Engineer: An arginine on a strand of the target, the regulatory protein ArsR from Cytophagales, lies among the heavy-chain loops of this antibody Fv.

The target sequence is: MRLKNISLNYGMRVFKALSEEARVRILHLLMQNEELCISDLEHILEFTQTKTSRHVTYLKNAGLIGSRKKDQWTFYYVLDEAHEILNQILKFIKKDQNLLRDQEVYEILHSNRELAINKIENNPYRK

The starting antibody is: VH: QVQLVQSGAEVKKPGASVKVSCKASGYTFTDHFINWMRQAPGQGLEWMGWIDPSNRTTKYADKFQGRVTFTLDTSISTAYMELSRLRSDDTAVYYCARALNVTRSALDYWGQGTLVTVSS VL: DVVMTQSPLSLPVTLGQPASISCRSSQSLDRNYDVDLLHWYLQKPGQSPQLLIYKASNRFSGVPDRFSGSGSGTDFTLKISRVEAEDVGVYYCMQSQYSPFTFGQGTKLEIK

This is the structural model for those sequences.
């Protein structure tokens, strides 16, 4: 397997972003579930609006996540250039109990149709 | 009903360029990435890259980097793929397809395909 | 590039019988939490491809439940429990874990 050539500056931004548990938990959910809106991140992670916004903004400014609007919600997703590096790093911790619990909460909310992704008109996961 | 309708077949000489259009309907155009693929006669499928209609960012497969350009006209919900310096081995059916979600998603709806023939 | 290898390449099947198509990747496709970015498409004669299964095992909307996907890591399988005449065509697996995205070479399913 061959990783993309990245600059030292970009690599250091990745390492700094991953030095906070909150940002690792956000990235884990985005990597597992492709995209989430900020209010769903708040609910799943039990973060305040301020805490969630600060870390999401940090990740976006670091060049790790992007955003796009669908209906009334802004969804965040991992940018393509960060995907391979984050996938390699996050697999070392994928069995951590906090990360497993975060994903379990996501799955409960999704099955109950409570997430923003369940409510958009063009829902890609509609049953 | 989601639909992607592509421009008609083209015949080109080596060294020319071709521009294939892909008009989307039945959904919000900026909500889904558009991917481009091709399929040479009797061959399998080959991914060429994607474009994000919400911000015009692109990813090109390394094989096509420098020869392919993806563009958009969001006012008519249309994506374009332009391939330059055509060779005979560029003869293929070219497809656009919508990503199910954002990056690295499956391709849920495909255009009907556009045959591009490069003949000497 | 990740090479996707399908077997068999040609699959003659009697109507009503099961069919199984294998797809193997040259690199593991697993992400955290057993999410594999491996997808299956059917290209019917004279048509463009259509999505059957996404992320290894999820049926796309409108796909009959006789289609199922399984596998993880490097080895993936598409199964059809009872082949119908409308199932004729070429089946492709595709990985989207690594750039460039790559397809298997195709499996042509035919009725005997």
């Amino acid at each position: 397997m061959r990783l993309k050539n990245i600059s030292l500056n970009y690599g250091m931004r990745v390492f700094k972003a991953l030095s906070e548990e909150a940002r690792v938990r956000i990235l884990h959910l985005l990597m597992q579930n492709e995209e989430l809106c900020i209010s769903d991140l708040e609910h799943i992670l039990e973060f305040t609006q301020t805490k969630t916004s600060r870390h999401v903004t940090y990740l976006k400014n670091a060049g790790l996540i992007g955003s796009r609007k669908k209906d009334q919600w802004t969804f965040y997703y991992v940018l393509d250039e960060a995907h391979e590096i984050l996938n390699q790093i996050l697999k070392f911790i994928k069995k951590d109990q906090n990360l497993l619990r975060d994903q379990e909460v996501y799955e409960i909310l999704h099955s109950n149709r409570e997430l923003a992704i369940n409510k958009i008109e063009n829902n890609p996961y509609r049953k | 009903q989601v639909q992607l309708v592509q421009s008609g077949a083209e015949v080109k000489k080596p060294g020319a360029s071709v521009k294939v259009s892909c008009k989307a309907s039945g959904y919000t155009f900026t909500d889904h990435f558009i991917n481009w693929m091709r399929q040479a006669p009797g061959q399998g499928l080959e991914w060429m890259g994607w474009i994000d209609p919400s911000n015009r960012t692109t990813k090109y497969a390394d094989k096509f980097q420098g020869r392919v350009t993806f563009t958009l006209d969001t006012s008519i919900s249309t994506a374009y793929m332009e391939l330059s310096r055509l060779r005979s081995d560029d003869t293929a059916v070219y497809y656009c397809a919508r990503a199910l979600n954002v990056t690295r998603s499956a391709l849920d709806y495909w255009g009907q395909g556009t045959l591009v023939t490069v003949s000497s | 590039d990740v090479v996707m290898t399908q077997s068999p390449l040609s699959l003659p099947v009697t109507l009503g019988q099961p069919a199984s198509i294998s797809c193997r990747s040259s690199q593991s496709l697993d992400r955290n939490y057993d999410v594999d970015l491996l997808h299956w498409y059917l290209q019917k004669p004279g048509q463009s491809p259509q999505l059957l299964i996404y992320k290894a095992s999820n049926r796309f909307s409108g796909v009959p439940d006789r289609f199922s996907g399984s596998g993880s890591g490097t080895d993936f399988t598409l199964k059809i429990s009872r082949v119908e005449a409308e199932d004729v065509g070429v089946y492709y697996c595709m990985q989207s874990q690594y750039s460039p995205f790559t397809f298997g070479q195709g499996t042509k399913l035919e009725i005997k």

Analyst: That is target Arg68. All structures here are generated by modelling, and the effects on binding are predicted from them, not measured. Numbering is sequential along each chain and follows no antibody scheme.

Engineer: We compare each step with the best design so far, the reference. What do heavy-chain N101G and light-chain Q97L do together?

Analyst: Predicted affinity rises, and both mutations enter the reference. In CDR-H3, Asn101 hydrogen-bonds to target Glu34, Glu35, Lys70 and Tyr125, whereas glycine hardly makes contact. Light-chain position 97, in CDR-L3, is peripheral either way. Heavy-chain Phe33 and Asp52 also lose contacts with target Arg68. These losses don't explain the gain, and neither mutation can be credited alone.

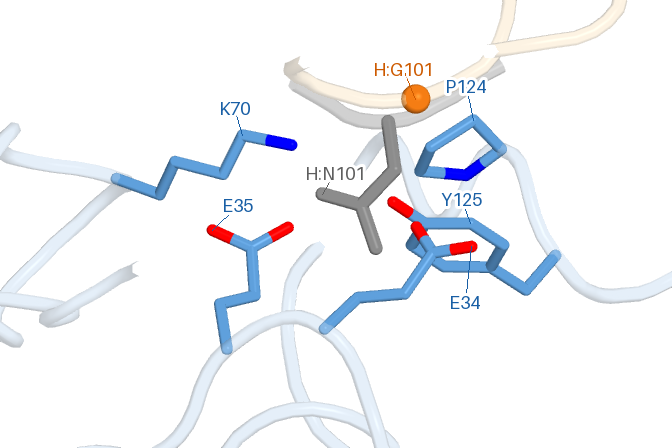
Heavy-chain N101G, with the old residue gray, the new one orange, and target Glu34, Glu35, Lys70 and Tyr125 blue. These views use one predicted model apiece and draw its polar contacts as dashes; the text counts only contacts that most of the models share.

Engineer: What about its neighbor, heavy-chain V102R?

Analyst: It ranks lower, so valine stays. Val102 rests against target Glu35, Arg68 and Tyr77. Arginine adds a hydrogen bond to Tyr77 but brings positive charge close to Arg68. That repulsion may outweigh the gains, including new salt bridges from heavy-chain Asp31.

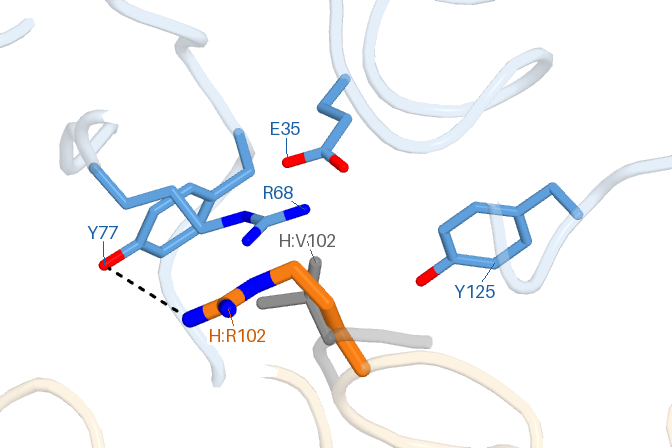
Heavy-chain V102R beside target Glu35, Arg68 and Tyr77.

Engineer: And heavy-chain T103S, in the same loop?

Analyst: Computed binding goes down, and the reference keeps threonine. Both side chains touch target Asp80, so the contacts don't show why threonine's extra methyl group matters.

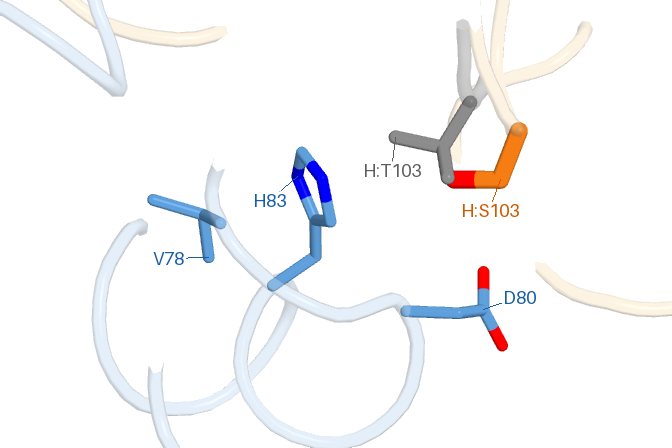
Heavy-chain T103S with target Val78, Asp80 and His83.

Engineer: How does light-chain D30E fare, in CDR-L1?

Analyst: It is predicted to stabilize the complex and is carried forward. Aspartate only grazes target Asn87 and Lys94, while glutamate forms a salt bridge with Lys94, probably because its extra methylene provides the reach. Heavy-chain Phe33 and Asp52 also regain their contacts with target Arg68.

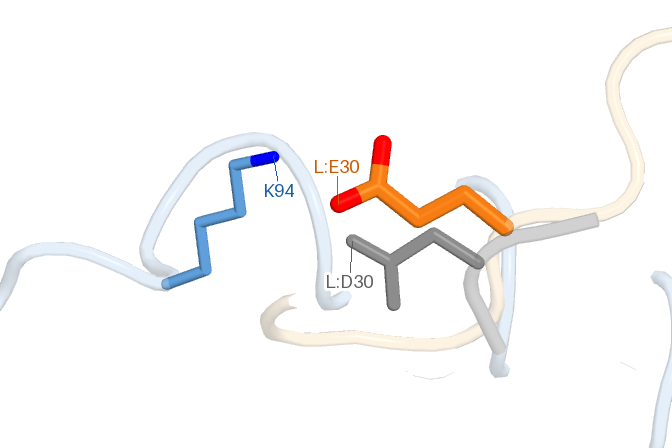
Light-chain D30E near target Lys94.

Engineer: What happens with heavy-chain V102N?

Analyst: Predicted affinity falls sharply, and the mutation is dropped. In the current reference, valine nestles against target Glu34, Glu35 and Tyr77, with a backbone hydrogen bond to Glu34. The variant cannot be placed reliably, so its contacts are unknown. Taken with the arginine result, this suggests a preference for a compact, nonpolar side chain.

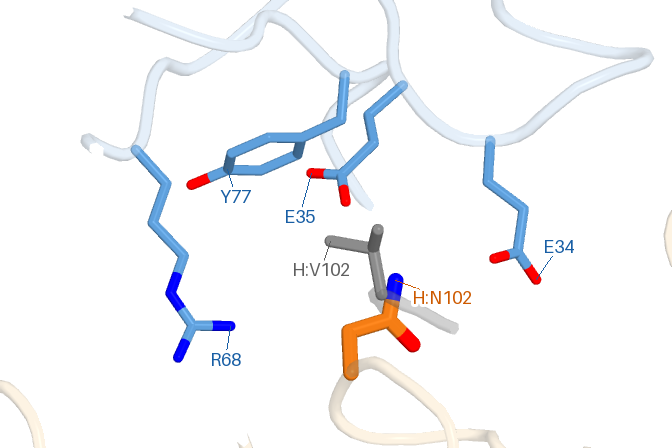
Heavy-chain V102N with target Glu34, Glu35, Arg68 and Tyr77.

Engineer: And heavy-chain T30W, in CDR-H1?

Analyst: That variant is expected to be a much weaker binder, so Thr30 remains. Its backbone hydrogen bond to target Arg68 gives way to a glancing contact, and light-chain Arg31 loses its hold on target Met31 and Glu34. The bulky indole may shift how the whole antibody sits.

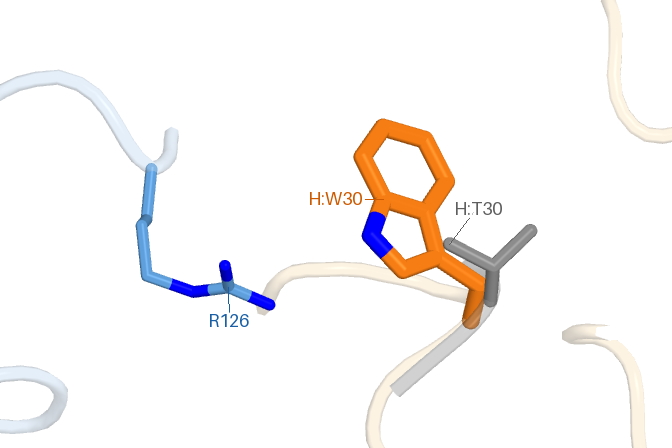
Heavy-chain T30W shown with target Arg126.

Engineer: What does light-chain R31L do?

Analyst: It ranks higher and becomes the reference. This CDR-L1 arginine touches target Met31, hydrogen-bonds to its backbone and pairs with target Glu34. Leucine gives up the polar bonds and lies against Met31 and target Asn87. Elsewhere, light-chain Asn32 meets target Leu90, and heavy-chain Arg104 gains a salt bridge to target Glu84. A nonpolar side chain may let the loop settle better against these helices.

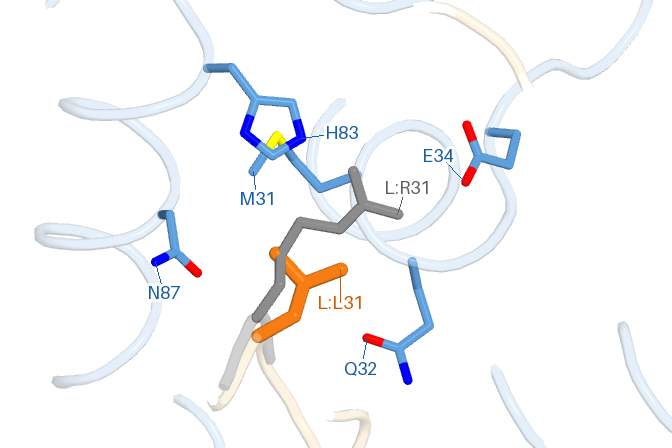
Light-chain R31L among target Met31, Gln32, Glu34 and Asn87.

Engineer: How about heavy-chain R56G and R104L in one step?

Analyst: The pair is predicted to destabilize the complex greatly, and neither is kept. Position 56, in CDR-H2, has no consistent target contact before or after. In CDR-H3, Leu104 still touches target His83 but lacks arginine's salt bridges to target Asp80 and Glu84 and its hydrogen bond to the Asp80 backbone. That is the likelier cause, though this step doesn't separate the mutations.

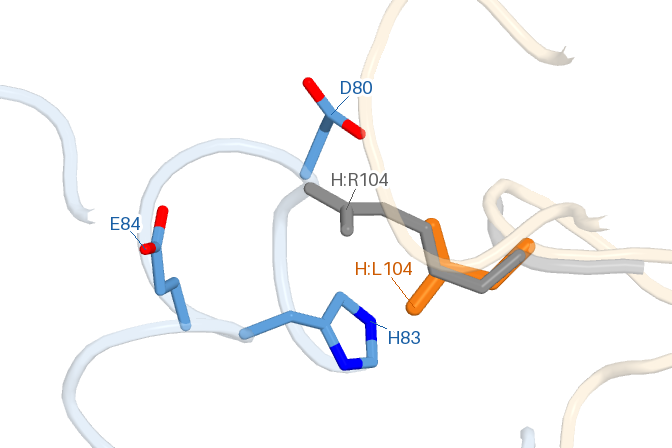
Heavy-chain R104L with target Asp80, His83 and Glu84.

Engineer: What comes of heavy-chain G101I?

Analyst: Computed binding goes down steeply, so glycine stays. Isoleucine makes contacts that glycine scarcely offers, with target Glu34, Glu35, Pro124 and Tyr125. However, heavy-chain Val102 loses its backbone hydrogen bond to Glu34 and its contact with Glu35. Glycine may permit a loop shape that seats its neighbor, which would also fit the earlier result with asparagine.

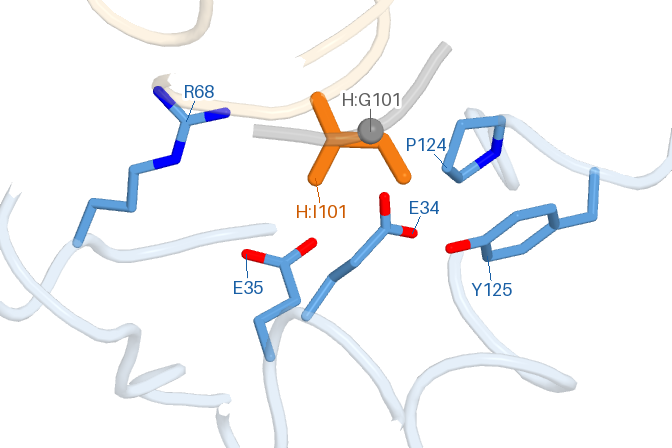
Heavy-chain G101I beside target Glu34, Glu35, Pro124 and Tyr125.

Engineer: And light-chain Y98N, in CDR-L3?

Analyst: Predicted affinity falls, leaving the reference unchanged. Tyrosine leans on target Glu84, which the shorter asparagine hardly reaches. The salt bridge from heavy-chain Arg104 to Glu84 also disappears, along with some packing by heavy-chain Val102, so the ring may help position CDR-H3.

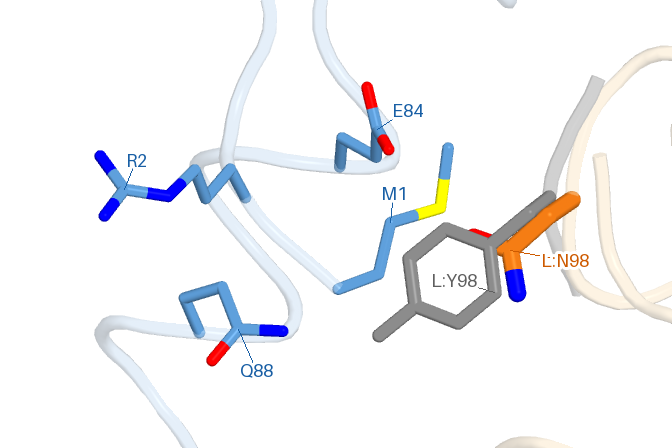
Light-chain Y98N near target Arg2, Glu84 and Gln88.

Engineer: What about light-chain Y54F, in the framework?

Analyst: It ranks about the same, and tyrosine is retained. Neither ring contacts the target consistently in this background, which may be why removing the hydroxyl matters little.

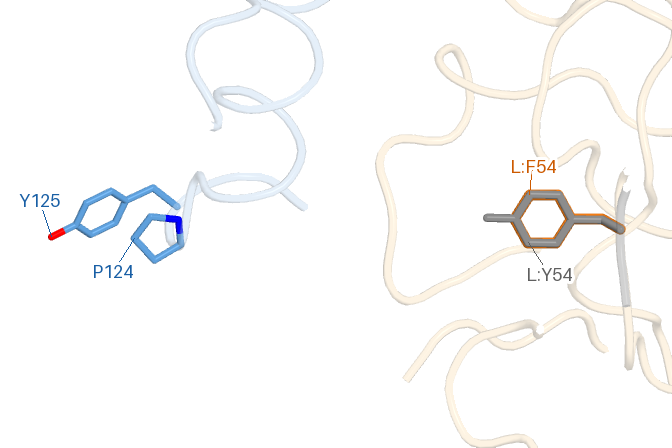
Light-chain Y54F with target Pro124 and Tyr125.

Engineer: How does heavy-chain R104P fare?

Analyst: It ranks far lower and is set aside. No trustworthy binding arrangement emerges, so the new contacts are unknown. Like leucine, proline cannot replace arginine's salt bridges to target Asp80 and Glu84, and its ring may also distort the loop.

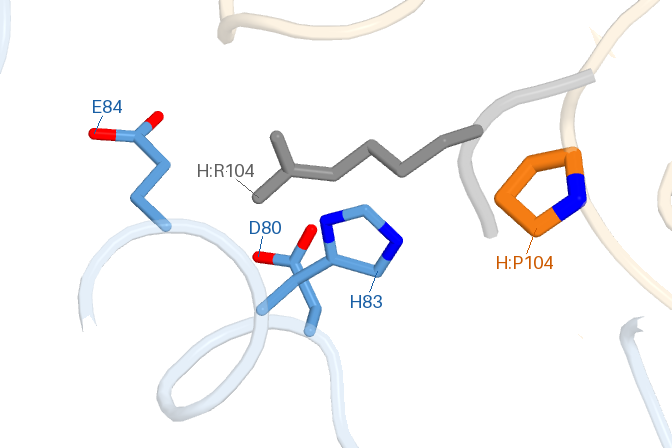
Heavy-chain R104P laid onto the reference pose, with target Asp80, His83 and Glu84.

Engineer: And heavy-chain F33E with light-chain F60A?

Analyst: A much weaker binder is expected, so both phenylalanines stay. Heavy-chain Phe33, in CDR-H1, lies against target Arg68, while light-chain Phe60, in CDR-L2, has no regular target contact. Glutamate could in principle pair with arginine, but this variant's placement is too uncertain to interpret. Either mutation could be responsible.

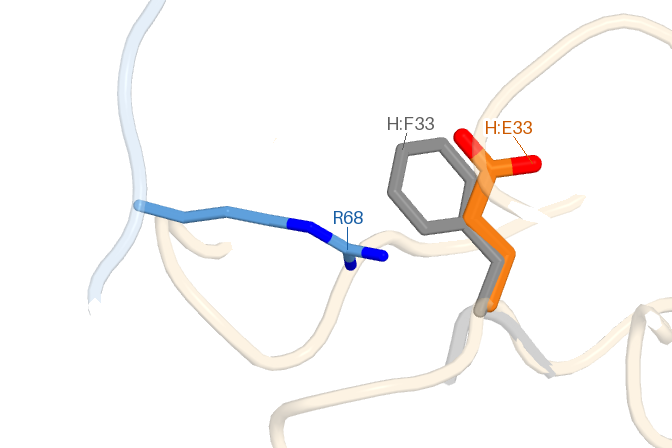
Heavy-chain F33E overlaid on the reference pose beside target Arg68.

Engineer: What does heavy-chain S54Q do, in CDR-H2?

Analyst: Computed binding goes up, and the mutation is kept. Serine only brushes target Arg68. Glutamine lies along it and hydrogen-bonds to the backbone of target Lys69, so its longer polar side chain seems to suit this strand.

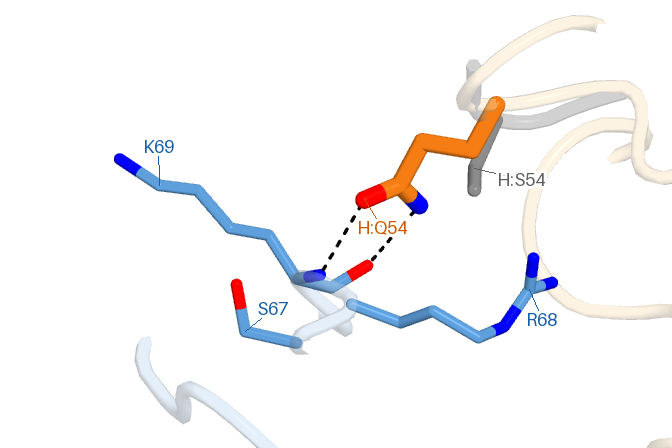
Heavy-chain S54Q with target Ser67, Arg68 and Lys69.

Engineer: Which design ranks highest overall?

Analyst: The one combining heavy-chain N101G and S54Q with light-chain D30E, R31L and Q97L. It ranks far higher than the start, and its interface is predicted with confidence.

Its sequence is: VH: QVQLVQSGAEVKKPGASVKVSCKASGYTFTDHFINWMRQAPGQGLEWMGWIDPQNRTTKYADKFQGRVTFTLDTSISTAYMELSRLRSDDTAVYYCARALGVTRSALDYWGQGTLVTVSS VL: DVVMTQSPLSLPVTLGQPASISCRSSQSLELNYDVDLLHWYLQKPGQSPQLLIYKASNRFSGVPDRFSGSGSGTDFTLKISRVEAEDVGVYYCMQSLYSPFTFGQGTKLEIK

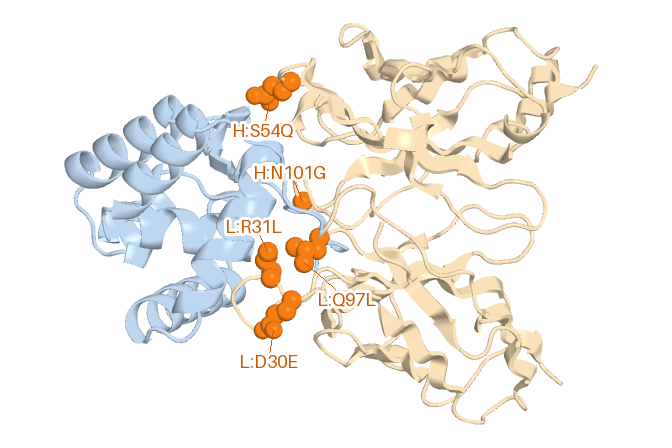
The whole final complex, with the target pale blue, the antibody pale orange, and side chains that differ from the start as orange spheres.

Engineer: So what does this target want from a binder?

Analyst: The predictions favor surrounding target Arg68 with heavy-chain partners: an aromatic ring at 33, an acid at 52, a long polar side chain at 54, and backbone hydrogen bonds from 30 and 31. Target Asp80 and Glu84 favor positive charge, with heavy-chain Arg104 pairing with both and heavy-chain Lys59 with Asp80. Heavy-chain Trp50 and Thr103 and light-chain Tyr98 supply the packing there.

In CDR-H3, the favored pattern is glycine at 101 beside a compact, nonpolar valine at 102. The light chain does best with an acid at 30 long enough to reach target Lys94, and leucine at 31 against target Met31, while its Lys55 pairs with target Glu34.

On the heavy chain, the predictions argue against bulk at 30 or 101, a positive or polar side chain at 102, and replacing Arg104. They also disfavor trimming heavy-chain Thr103 or light-chain Tyr98. An added contact needs to be weighed against what the neighboring residues lose.